Swaps in a minibinder against a Bacteroidales single-stranded DNA-binding protein

The binder covered a stretch of beta strands and adjoining loops on a single-stranded DNA-binding protein from Bacteroidales, a surface where a tryptophan and several aliphatic side chains lay among charged and polar residues. Nothing was tested at the bench, so all structures and effects on binding were computed predictions.

Target sequence: MSKSVNQCLIIGNVGKDPETRTLDNGVKVSTFSVATSTGGYKKQDGTDVPEKTSWHNIVAWRGIADIAEKYIHKGDKVTVFGTISYREYEKDGIKRYITDILAYDIVLGGRSESSSSRPAITESDAPQQSDFPPMQNVGDDLPF

Starting binder, 64 residues: SRENYETLEAMYQLFREELAEAESASDRRSVRQKYQNLVRDYADMNPGRLSERVVQAYIRAIGQ

Two binder helices formed the starting interface. On helix 1, T7, M11 and L14 lay against target W61, A10 met target L23 and V27, and E3 and N4 engaged target R62. Helix 2 ran along the target strand from S85 to K91 and also reached target L102 and Y104. Each design was made from the best one so far, called the current lead, and compared with it. All swaps refer to binder positions.

1. L38F, in helix 2, was computed to be strongly unfavorable. The leucine had rested against target L102, and with phenylalanine in its place the binder could not be positioned reliably. The rigid aromatic ring may have been too bulky for this spot, although there were no dependable new contacts to confirm that.

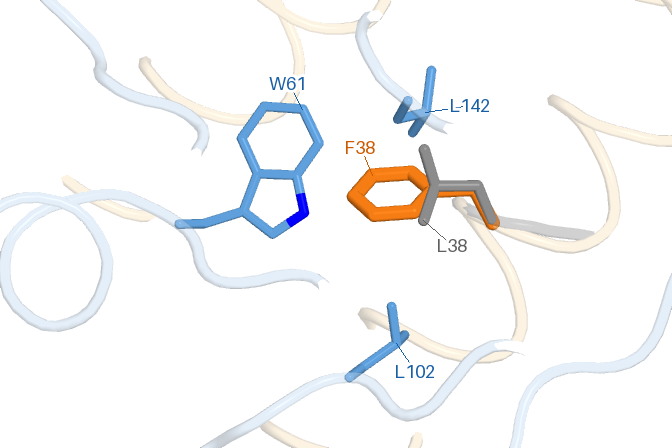
L38F overlaid on the earlier pose, with the old side chain in gray, the new one in orange, and target W61, L102 and L142 in blue. Throughout, dashed lines are the polar contacts of just the one model drawn; only those that persist from model to model count as bonds in the text.

2. R49E, in a binder loop, was computed to be favorable and became part of the current lead. Neither residue kept a consistent contact with the target. Elsewhere, binder Q33 gained contact with target E88, and binder K34 with target D131. Reversing the charge may have acted indirectly, but no local contact explained the gain.

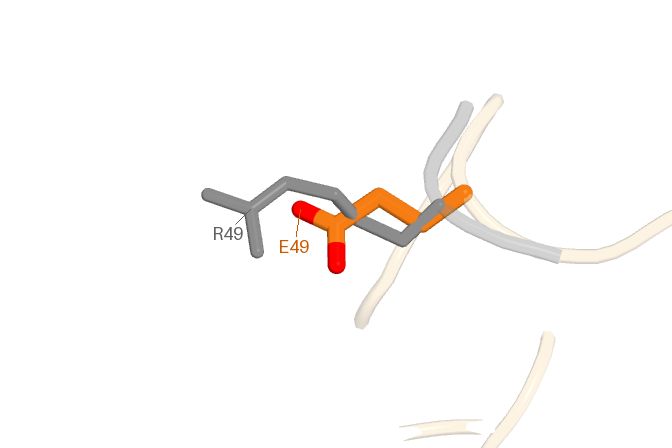
R49E in the binder, with no target residue near enough to be drawn.

3. For L14V, in helix 1, the computed effect was strongly unfavorable. Valine still touched target L23 and W61, as leucine had, but helix 2 rearranged its contacts: binder S30, for example, traded a hydrogen bond to the backbone of target E90 for one to target R87. Being shorter and beta-branched, valine probably filled the hydrophobic patch less well and suited the helix less.

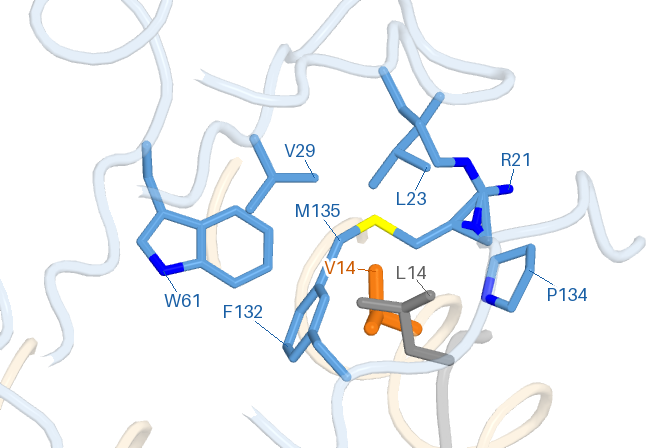
L14V among target R21, L23, V29, W61, F132, P134 and M135.

4. The helix 1 swap Q13M was computed to be unfavorable. Glutamine had lain against target L23 and D24, hydrogen bonding to both the side chain and backbone of D24. Methionine touched target N25 and V138 instead, and the salt bridge from binder E3 to target R62 disappeared. Nonpolar contact seemed a poor substitute for the amide's hydrogen bonds.

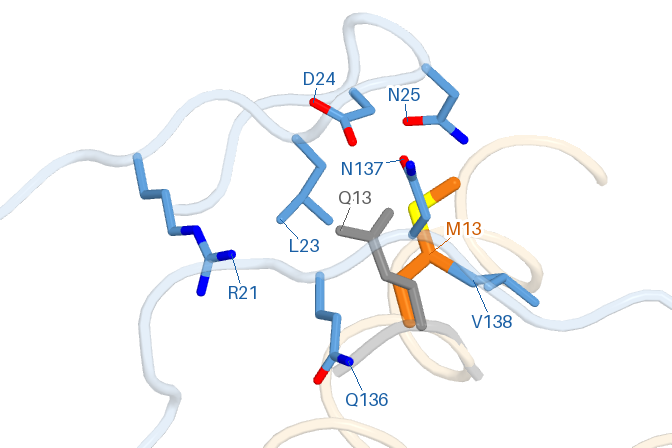
Q13M with nearby target residues, including L23, D24, N25 and V138.

5. D27E+N37S, both in helix 2, was computed to be favorable, and the pair joined R49E in the current lead. Binder D27 had by then only grazed target Y89 and E90, whereas the longer glutamate hydrogen bonded to target Y89 and formed a salt bridge with target K91. Serine at 37 gave up the asparagine's hydrogen bond to the backbone of target Y86. The added reach at 27 was a plausible source of the gain, but neither swap was tried alone.

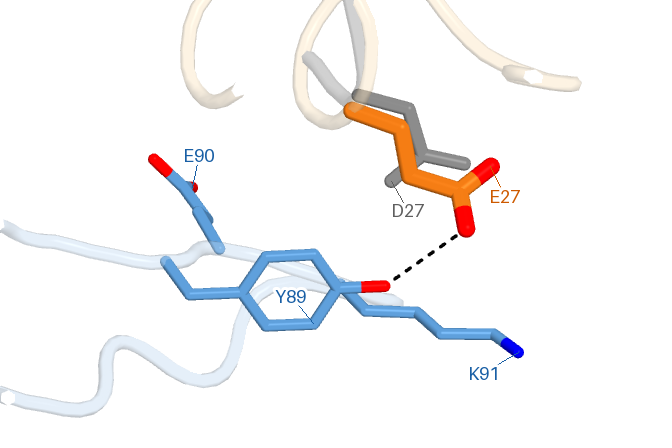
D27E beside target Y89, E90 and K91.

6. With K34F in helix 2, the design was computed to be unfavorable. Lysine had touched target R87 and F132, despite sharing the arginine's positive charge. Phenylalanine kept both contacts without that repulsion, and binder E18 gained a salt bridge to R87. However, binder E27 lost its bonds to target Y89 and K91, which may have outweighed any local relief.

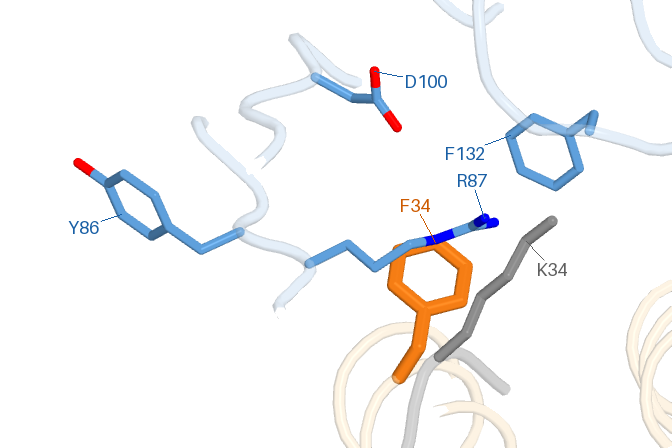
K34F near target Y86, R87, D100 and F132.

7. E9R, in helix 1, was computed to be highly unfavorable. The glutamate had only brushed target N25, yet the arginine variant yielded no trustworthy model of the complex. So slight a contact did not account for a loss this large.

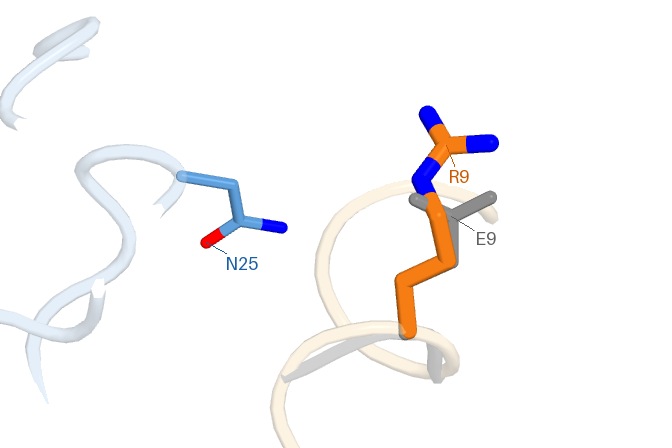
E9R superimposed on the earlier pose, next to target N25.

8. The computed result for E3H, near the start of helix 1, was strongly unfavorable. Glutamate had lain against target R62 and formed a salt bridge with it, while the histidine variant had no dependable placement. A mostly neutral histidine would not be expected to keep that charge pairing, though this design alone could not establish the cause.

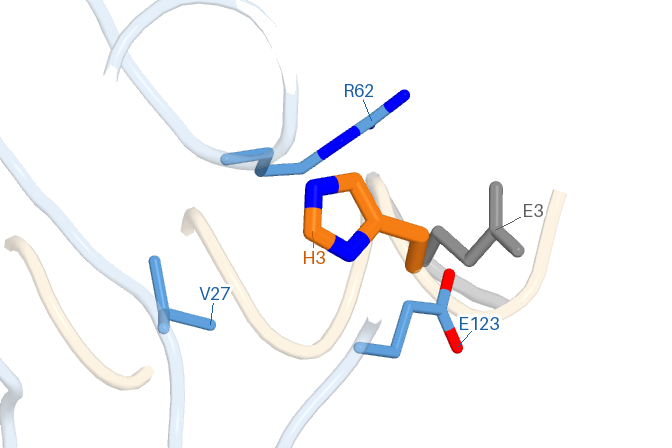
E3H overlaid on the earlier pose, with target V27, R62 and E123.

9. Together in helix 1, A10D+E18Y was computed to be very unfavorable. Binder A10 had nestled against target L23 and V27, while binder E18 had only skimmed target D131 and F132. The variant's position on the target was uncertain. Pushing a carboxylate against two hydrophobic side chains was a likely cost, but the tyrosine's share could not be separated.

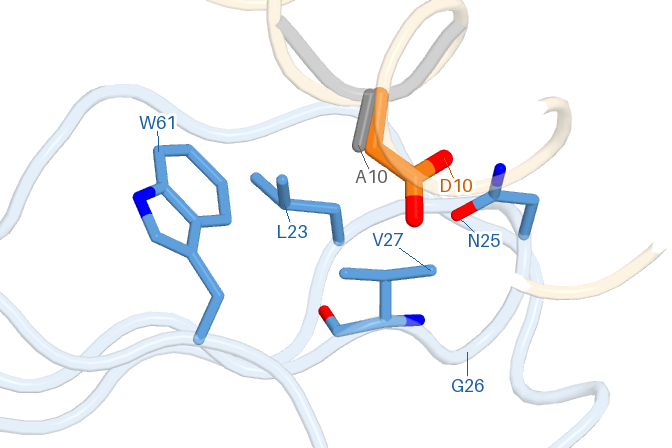
A10D placed on the earlier pose, among target L23, N25, G26, V27 and W61.

10. E27D+K34L, in helix 2, was computed to be unfavorable. The binder adopted a different pose. Aspartate at 27 held no lasting contact, where glutamate had bonded to target Y89 and K91. Leucine at 34 lacked the lysine's contacts with target R87 and F132 and only just reached target R21. The result fitted a benefit from length at 27, but either swap could have moved the binder.

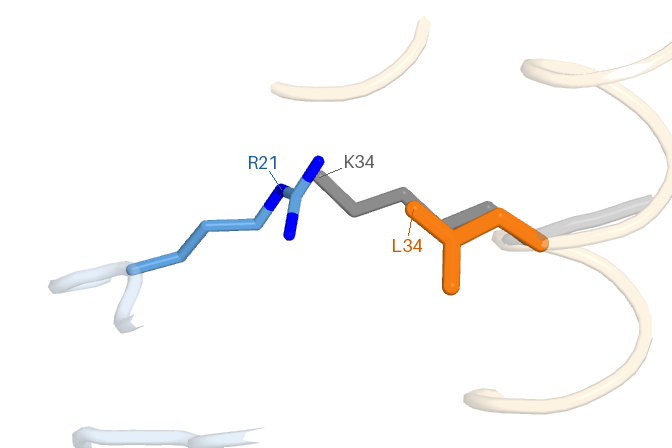
K34L near target R21, with the old binder superimposed on the new pose.

11. L38Q, in helix 2, was computed to be favorable and was carried into the current lead. Leucine had touched target L102 and F132. Glutamine kept the L102 contact and added a hydrogen bond to target W61, while binder D41 moved its packing from target S85 to T83. The tryptophan ring carries an NH group, and a slim, flexible amide could apparently pair with it, as neither leucine nor phenylalanine could.

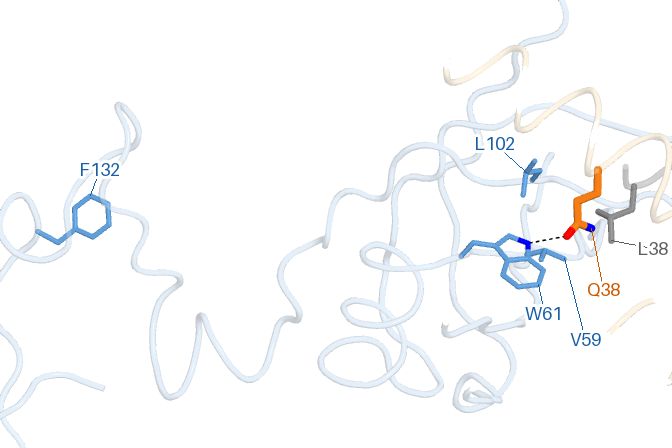
L38Q with target V59, W61, L102 and F132.

12. For Q13R, in helix 1, the computed outcome was unfavorable. Arginine lay along target D24 and N25 but lost the glutamine's hydrogen bonds to D24 and its contact with target L23. No salt bridge formed, despite the opposite charges. As with methionine, the loss suggested that this target loop suited the geometry of the glutamine amide.

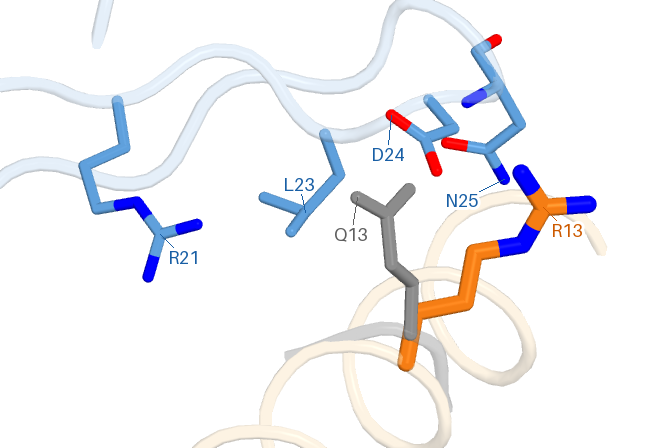
Q13R beside target R21, L23, D24 and N25.

13. E3Y, in helix 1, was computed to be about neutral, and the current lead kept its glutamate. Tyrosine still lay against target R62, without the salt bridge and in a shifted pose. An aromatic ring can associate well with arginine, which may have compensated. The charge pair thus appeared dispensable, and its loss alone could not explain the histidine result.

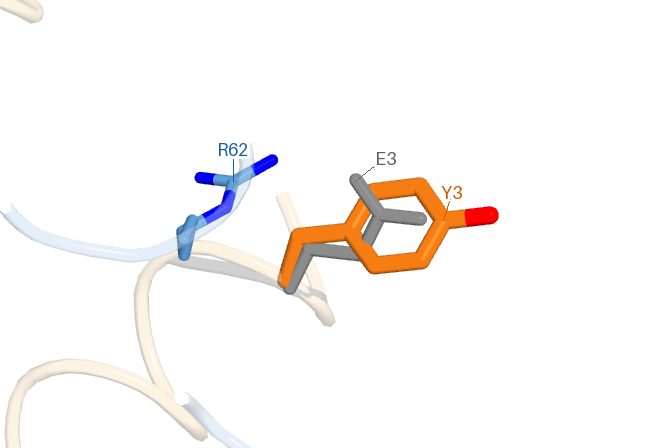
E3Y next to target R62, with the old binder overlaid on the new pose.

14. L14R+E27D, one swap in each interface helix, was computed to be strongly unfavorable. In the current lead, binder L14 sat against target V29 and W61, and binder E27 against target Y89. No reliable complex emerged for the variant. A charge on the hydrophobic patch was a reasonable suspect, although the shorter side chain at 27 may also have contributed.

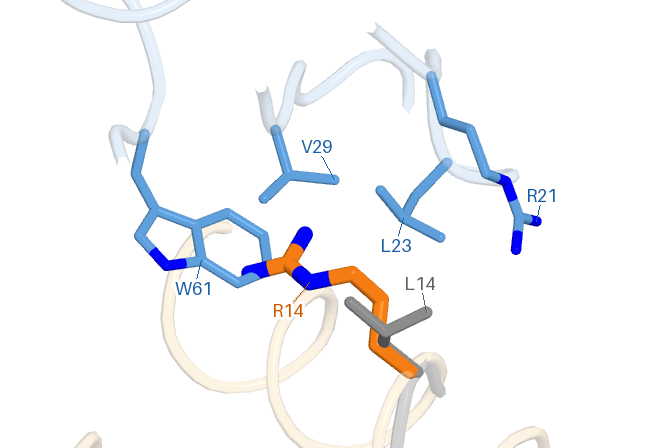
L14R superimposed on the earlier pose, with target R21, L23, V29 and W61.

15. The design carrying S24V+Y42N, in a loop and helix 2 respectively, was computed to be highly unfavorable. Binder S24 had made only glancing contact with target E90, whereas binder Y42 had hydrogen bonded to target R62. The variant could not be placed with any certainty. Asparagine was probably too short to preserve that bond, but valine might also have strained the loop.

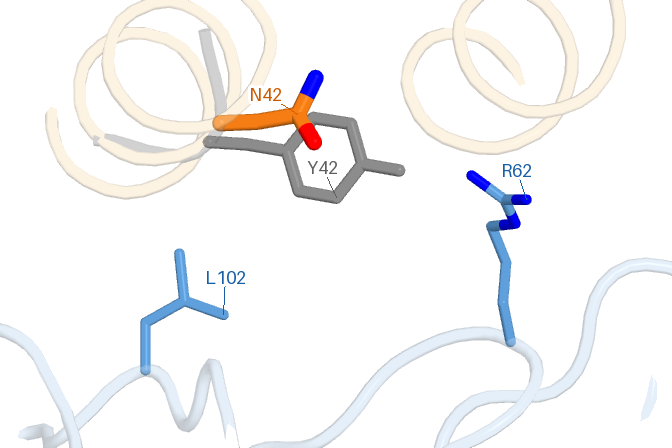
Y42N placed on the earlier pose, near target R62 and L102.

16. Q38M, in helix 2, was computed to be unfavorable. Methionine touched target W61 but lacked both the glutamine's hydrogen bond to it and the contact with target L102. Binder D41 slipped back from target T83 to S85. Because the two side chains are similar in size, the comparison pointed to the amide as the useful feature.

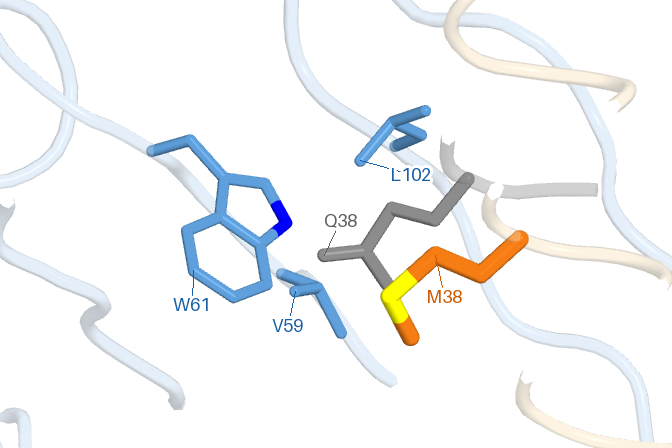
Q38M among target V59, W61 and L102.

17. For E3Q+S30D, in helices 1 and 2, the computed effect was unfavorable. Glutamine at 3 stayed against target R62 without a salt bridge. Aspartate at 30 remained on target Y89 but hydrogen bonded to the backbone of target E90, where serine had bonded to target R87. The binder shifted, and its Q33 lost a hydrogen bond to the backbone of target Y86. The cost could not be assigned to either swap alone.

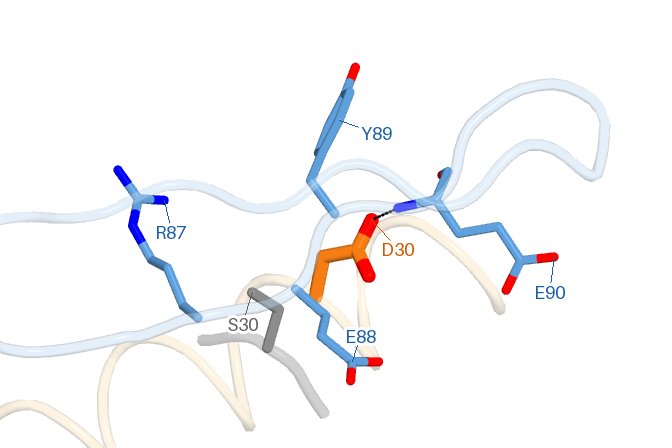
S30D beside target R87, E88, Y89 and E90.

The best overall was design 11, which carried D27E+N37S+L38Q+R49E. It was computed to be far more favorable than the starting binder, and its interface was predicted with confidence.

Final binder sequence: SRENYETLEAMYQLFREELAEAESASERRSVRQKYQSQVRDYADMNPGELSERVVQAYIRAIGQ

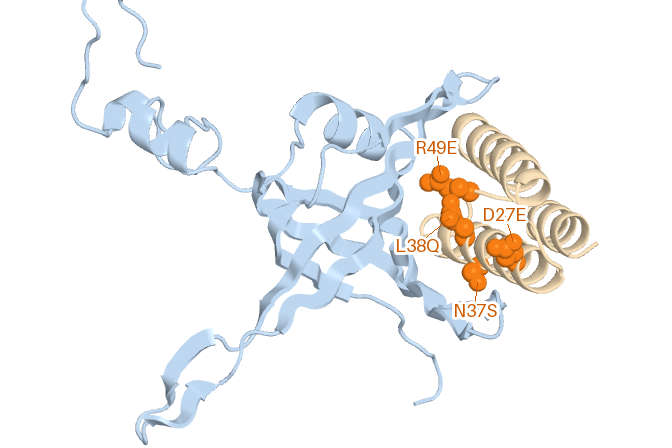
The whole final complex, with the target in pale blue, the binder in pale orange, and the side chains changed by D27E+N37S+L38Q+R49E as orange spheres.

The predictions favored a binder that covered target L23, V27, V29 and W61 with a nonpolar helical face: a small alanine at 10, methionine at 11, and leucine rather than valine at 14. At the borders of that patch they favored glutamines, at 13 for target D24 and at 38 for target W61. Target R62 was met by binder N4, T7 and Y42, along with either glutamate or tyrosine at 3. Positions 4, 7 and 11 were never varied, so their roles rested on modelled contacts alone.

Along the target strand bearing R87 and Y89, the favored binder had lysine at 34, with glutamate at 27 and serines at 30 and 37, the last three judged only in paired swaps. Off the interface, glutamate was preferred to arginine at 49, as it was at the edge position 9. The predictions argued against phenylalanine at 34 or 38, histidine at 3, and giving up the amide at 13 or 38. With less certainty, because other swaps came along, they also argued against a charge at 10 or 14 and a shorter side chain at 42.